# Reading a nanobody interface on a RelE/ParE toxin

The starting design is a nanobody that sits across a helical surface and a neighboring strand of its target, a bacterial RelE/ParE family toxin from a type II toxin-antitoxin system. All structures and binding effects here are computed, not measured.

Target: MSYRIEWLRSAVRELNALPVPVAMRIGEAVGRLAEKPRPSGCKKLTGHKDLWRIRIGNYRVIYFIGDAIKLVRIEKVSDRKDAYR

Starting nanobody: QVQLQESGGGLVQAGGSLRLSCAASGSIGRILYWGWYRQAPGKQRELVAAIRDTGETFYANSVKGRFTISRDNAANTVYLQMNSLKPEDTAVYYCNVIIGDPETGLSPYWGQGTQVTVSS

Structure prediction before any mutation:
Amino acid sequence: MSYRIEWLRSAVRELNALPVPVAMRIGEAVGRLAEKPRPSGCKKLTGHKDLWRIRIGNYRVIYFIGDAIKLVRIEKVSDRKDAYR
Amino acid sequence: QVQLQESGGGLVQAGGSLRLSCAASGSIGRILYWGWYRQAPGKQRELVAAIRDTGETFYANSVKGRFTISRDNAANTVYLQMNSLKPEDTAVYYCNVIIGDPETGLSPYWGQGTQVTVSS
């Protein structure tokens, strides 16, 4: 059972600002969400309907899961040290 | 859809060279990243070399100075020139591309892998 992965344009821009190896690691991890949108270590964000978070190294990826339409939408890629999120 | 075809793997003696190729075909949008990964038996897959559409490259420390990634945008093909090969370079090598897509944002694709075996 596979989910469709979509990226907000802002999330693509955030990914492309990262060093090449980090960008590729995150892309690989996000790709696995198509088969398992709630992997081990994911966390549902309190106060945000249907938002989830995974961590890849020093970075986190924030994403929406729409189970009824089998959609994962990548909404933010940020350094874990970024306090503005 | 996009398909990736890797070629150029094989058996080579230590100190030798190989050139891997990965050609993309199908509904190719804008390719943002080309990557070469490798996976040795019992080990996790690791990124070996990559090139971003801006030309920025990355090499794993274990291959710096020996491996060179290059691309031919007209042919939608990426290459990995592998010189001074060592037995520890033995692995299945995988091509990965990340393509910009106006509907989905990004779409990753993976090749089936090509075996590289370096004998002592």

Numbering runs sequentially along each chain, without an antibody scheme. Binder Y33, Y37, L47, E56 and F58 surround a nonpolar patch formed by target V20, P21, A23 and M24. Binder Y33 hydrogen-bonds to target N16, and binder R52 to the backbone of target N16 and L18. In CDR3, T104 pairs backbone to backbone with target W7, while L106 rests against target W7 and V12. Framework W110 meets target E28.

## Step 1

What happens when L32F+R52N+L106P alters all three CDRs?

Prediction: The modelled interface deteriorates sharply. Binder F32 reaches target V12 and P106 adds contacts, but the shorter N52 loses arginine's hydrogen bonds, and framework Y37 and L47 leave target M24. The losses apparently outweigh the gains.

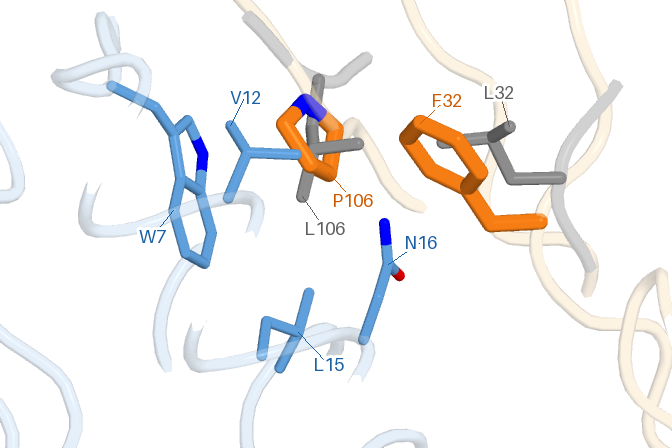
L106P and L32F near target W7, V12, L15 and N16, with old side chains gray, new ones orange and target residues blue. Here and below, any dashes link polar atoms that lie close in one sampled model; the text follows the consensus of the predictions, so the two can differ.

## Step 2

How does T54N+F58Y+G105P fare?

Prediction: It is computed to be strongly unfavorable. CDR2 contacts stay the same, but binder T104 loses its backbone bond to target W7, possibly because the adjacent proline constrains CDR3.

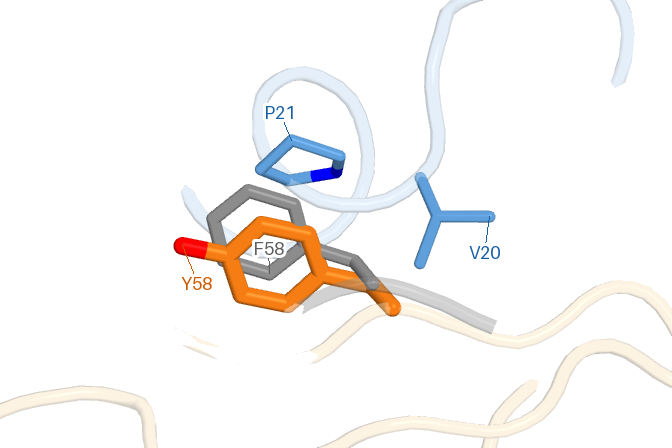
F58Y beside target V20 and P21.

## Step 3

What follows from Y33F+G100R, in CDR1 and CDR3?

Prediction: The modelled interface improves, and this becomes the current lead. Without its hydroxyl, binder residue 33 trades a hydrogen bond to target N16 for nonpolar contact with V20. Binder R52 gains a bond to N16 and releases target L18. The new R100 touches target V12, despite sitting near the positive target R9. Either mutation could be responsible.

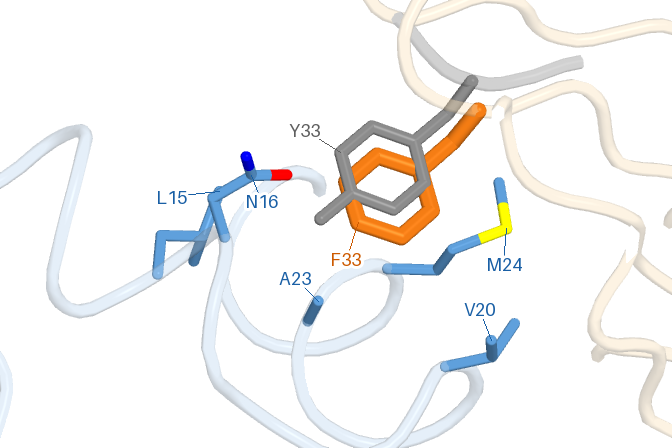
Y33F among target N16, V20, A23 and M24.

## Step 4

What does R52H+G105L do in CDR2 and CDR3?

Prediction: The pair is computed to be highly unfavorable, with no reliable placement on the target. Histidine may fall short of target N16, where arginine bonds, but there are no dependable contacts to check.

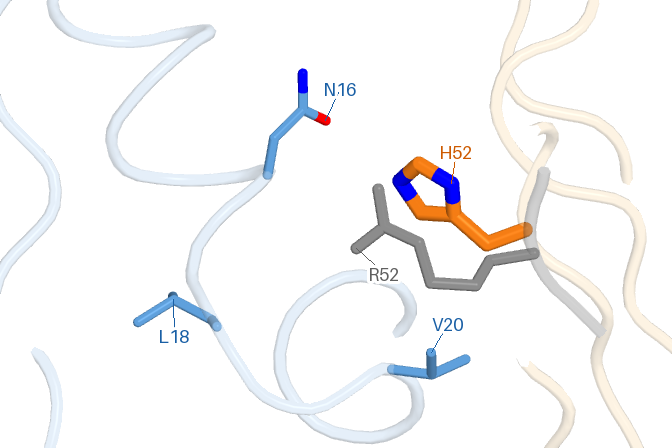
R52H with target N16, L18 and V20.

## Step 5

And G105L alone?

Prediction: The modelled interface deteriorates greatly. Leucine leans on target W7, which glycine only grazes, and two hydrogen bonds appear elsewhere, while binder R100 leaves target V12. These contacts hardly explain the drop; this version of CDR3 may need glycine's flexibility.

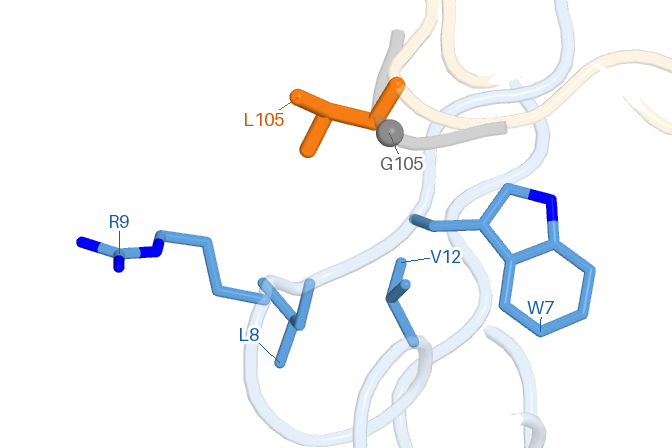
G105L near target W7, L8, R9 and V12.

## Step 6

Farther along CDR3, what is the effect of P108Q?

Prediction: It is computed to be favorable and joins the current lead. Proline makes no lasting contact, whereas glutamine hydrogen-bonds to the backbone of target G27, and binder T104 gains contact with target E6. A helical glycine leaves its backbone accessible, which plausibly suits a long polar side chain.

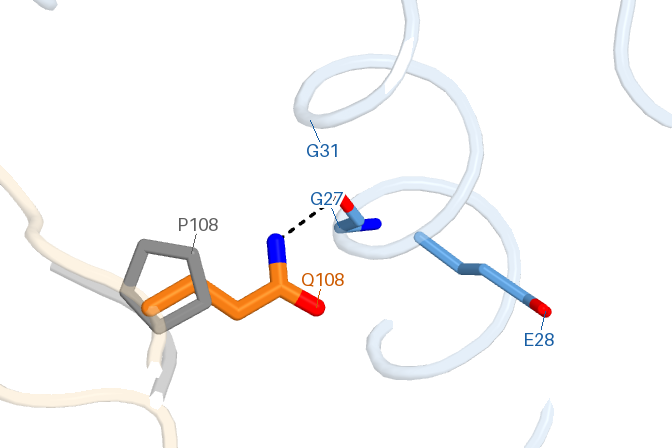
P108Q beside target G27, E28 and G31.

## Step 7

How does the design respond to F58M+N96L?

Prediction: The modelled interface deteriorates. In CDR2, M58 still covers target V20 and P21, and CDR3 residue 96 still only brushes target M24. Framework L47, however, loses P21, suggesting that the flat ring at 58 helps organize this corner.

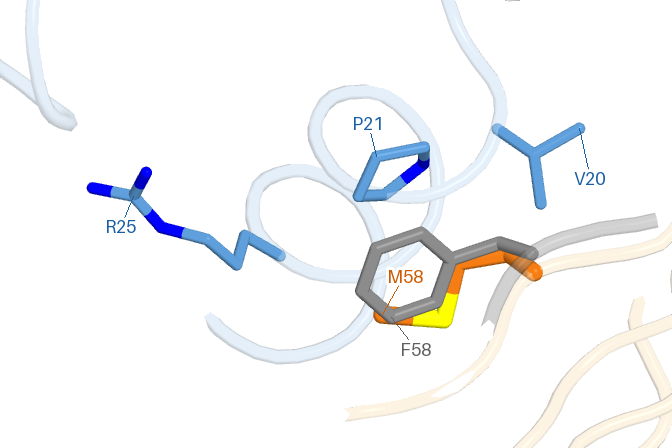
F58M near target V20, P21 and R25.

## Step 8

What if F33L+F58W+L106G redistributes bulk among the CDRs?

Prediction: The result is computed to be very unfavorable. Binder L33 misses target V20, and G106 has no side chain to cover target W7 and V12. Although W58 keeps phenylalanine's partners, the nanobody shifts, perhaps because two nonpolar supports shrink at once.

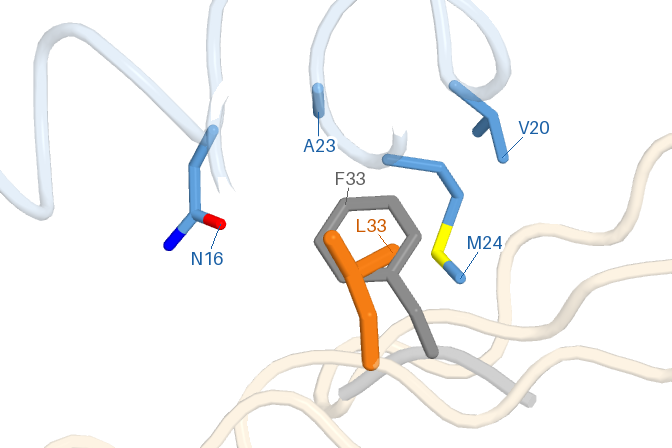
F33L with target N16, V20, A23 and M24.

## Step 9

R52A+L106W shrinks one side chain and enlarges another. With what result?

Prediction: The modelled interface deteriorates severely. Binder W106 spreads over target I5, W7, G27 and V30, but A52 gives up both bonds to target N16. Binder Q108 also loses G27, possibly crowded out by tryptophan. Broader packing seems not to repay the lost hydrogen bonds.

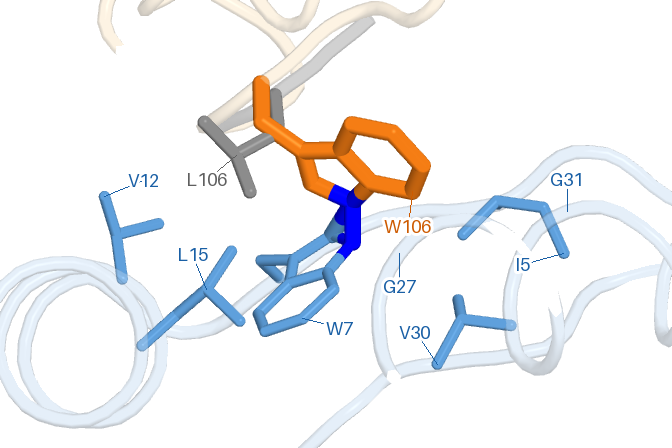
L106W among target I5, W7, G27 and V30.

## Step 10

What do three tyrosines, F33Y+R52Y+F58Y, bring to CDR1 and CDR2?

Prediction: They are computed to be strongly unfavorable, and no trustworthy arrangement emerges. All three positions touch target V20 in the current lead, so crowding is one possible cause, and removing arginine's hydrogen bonds is another.

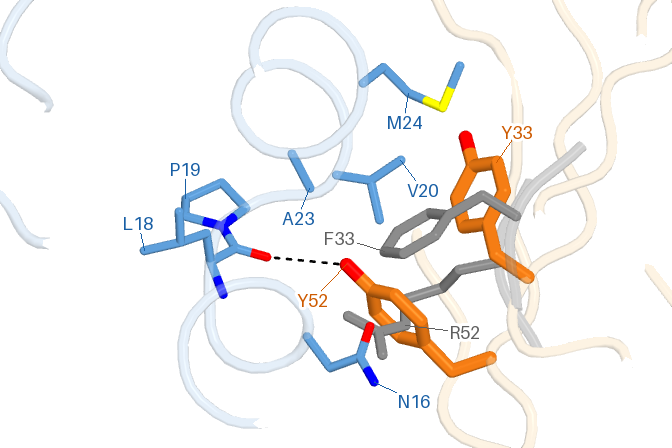
R52Y and F33Y around target N16, L18, V20 and M24.

## Step 11

How about F33Y+G35A+T104I, in CDR1 and CDR3?

Prediction: The modelled interface deteriorates. Binder Y33 regains target N16 at the expense of V20, while I104 preserves threonine's contacts. Framework Y37 loses its bond to the target M24 backbone, and W110 leaves target E28. The added hydroxyl and methyl may disturb the fit along this helix.

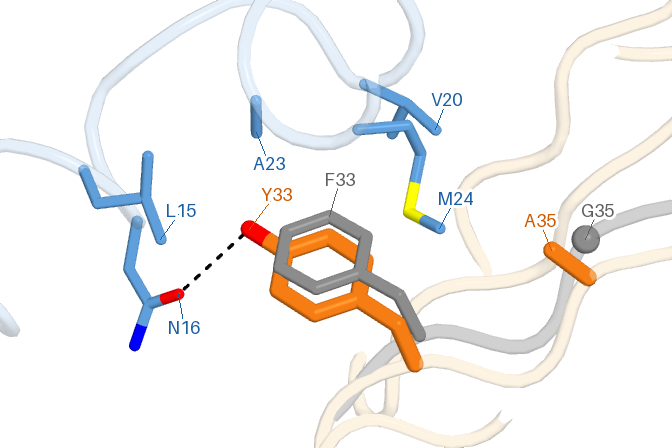
F33Y and G35A near target N16, V20, A23 and M24.

## Step 12

What comes of changing three consecutive CDR3 residues with T104A+G105S+L106Q?

Prediction: This is computed to be highly unfavorable, leaving the nanobody's position uncertain. Polar glutamine probably replaces leucine poorly against target W7 and V12, though its effect is not isolated.

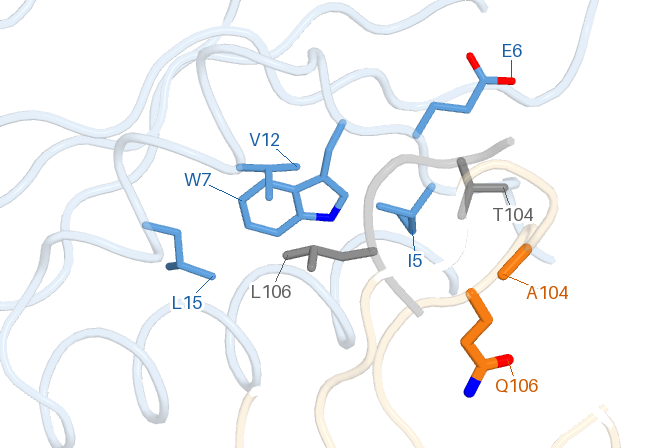
L106Q and T104A, overlaid on the earlier design's pose, beside target I5, E6, W7 and V12.

## Step 13

What comes of I99M+G105L+S107A, also within CDR3?

Prediction: The modelled interface improves, and all three mutations enter the current lead. Binder L105 lies against target W7 and R9, and T104 adds target I5. Residues 99 and 107 make no lasting contact before or after. Since G105L alone is unfavorable in step 5, M99, A107 or the inherited Q108 may help the loop accommodate leucine.

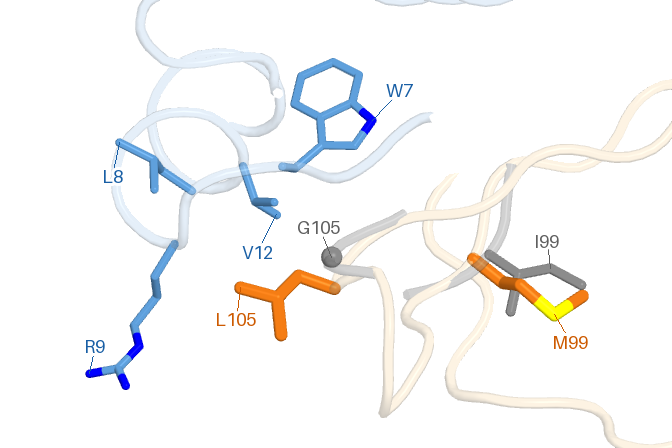
G105L and I99M with target W7, L8, R9 and V12.

## Step 14

Each mutation in L32F+T104S+L106I roughly preserves polarity. What is the outcome?

Prediction: The modelled interface deteriorates markedly. Binder F32 remains peripheral, and I106 keeps target W7 and V12. However, S104, a methyl smaller than threonine, loses target I5, and Q108 loses its bond to target G27. Precise side-chain shape appears to matter here.

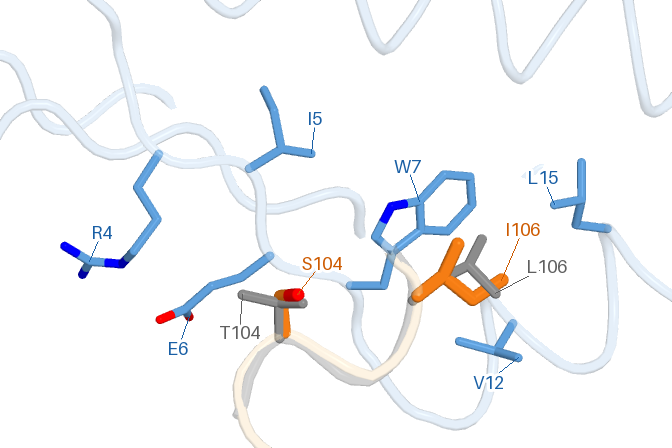
T104S and L106I alongside target I5, E6, W7 and V12.

## Step 15

Where does the extra bulk of G35A+T104W+L106W take the design?

Prediction: It is computed to be very unfavorable. The nanobody shifts, and the backbone bond to target W7 passes from binder residue 104 to 106. W104 abandons target I5 and E6, while L105 loses target W7 and R9. Two tryptophans may be too large for the previous strand pairing.

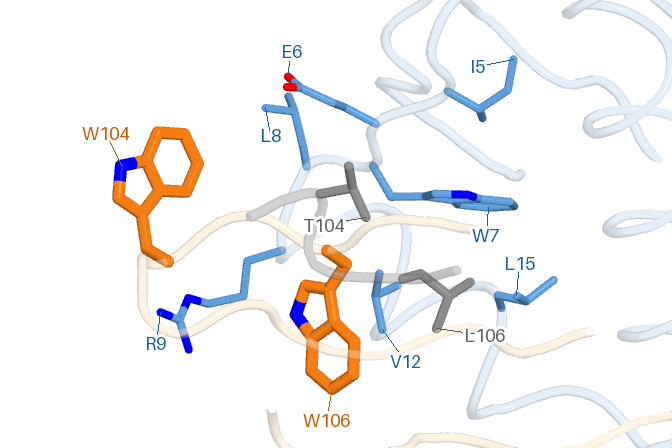
L106W and T104W near target I5, E6, W7, R9 and V12.

## Step 16

How does R52Y+N96F+L106P play out across CDR2 and CDR3?

Prediction: The modelled interface deteriorates drastically, with no dependable binding geometry. The mutations remove both the arginine that bonds to target N16 and the leucine that covers target W7 and V12, plausibly loosening two separate footholds.

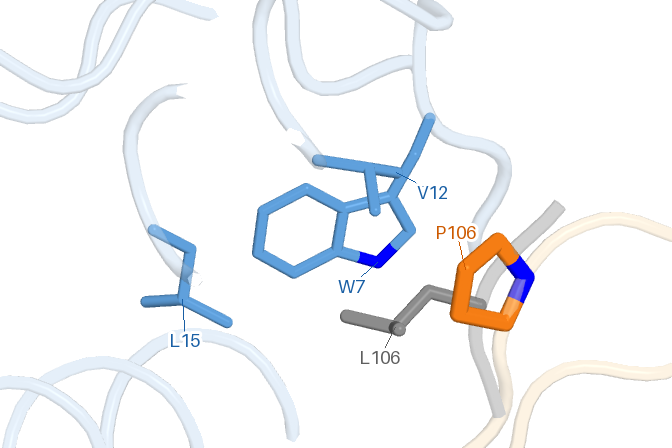
L106P, overlaid on the earlier design's pose, with target W7, V12 and L15.

## Step 17

What does L32K+F33Q+R52H do in CDR1 and CDR2?

Prediction: The combination is computed to be strongly unfavorable, and the nanobody cannot be placed reliably. Glutamine likely suits the nonpolar target V20, A23 and M24 less well than phenylalanine does, and histidine may not reproduce arginine's bonds.

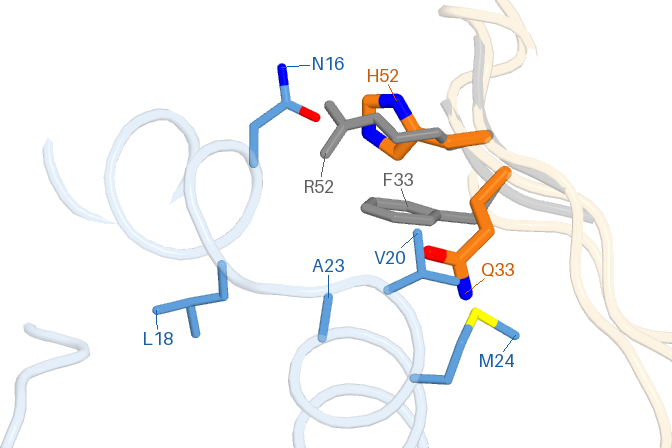
F33Q and R52H, overlaid on the earlier design's pose, near target N16, V20, A23 and M24.

## What the target wants

The best design comes from step 13 and carries Y33F+I99M+G100R+G105L+S107A+P108Q. Its interface is confidently predicted and is computed to be far more favorable than the starting one.

Final nanobody: QVQLQESGGGLVQAGGSLRLSCAASGSIGRILFWGWYRQAPGKQRELVAAIRDTGETFYANSVKGRFTISRDNAANTVYLQMNSLKPEDTAVYYCNVIMRDPETLLAQYWGQGTQVTVSS

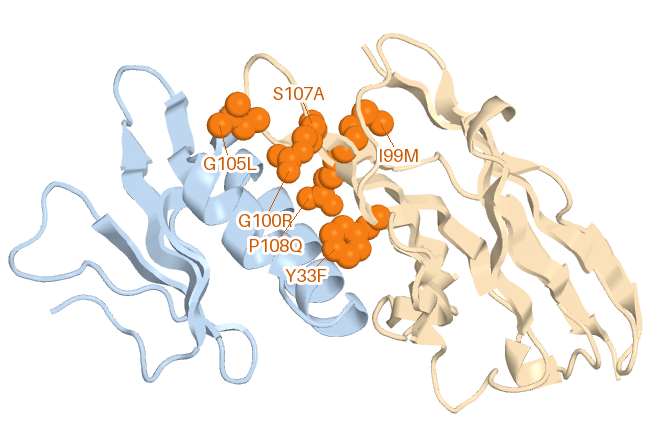
The final complex, with the target pale blue, the binder pale orange and side chains that differ from the start as orange spheres.

Over target V20, P21, A23 and M24, the predictions favor a largely nonpolar cover of binder F33 and F58, supported by framework Y37 and L47. At its edges, they favor long hydrogen-bond donors: binder R52 for target N16, and Q108 for the target G27 backbone. Around target W7, they favor compact T104 pairing with the strand and L106 packing nearby. L105 is favored only alongside the other CDR3 mutations.

The predictions argue against polar groups at binder position 33, tryptophan at 104 or 106, and replacing R52 or L106. Those cautions all come from combined mutations, so the cost of each alone remains an inference.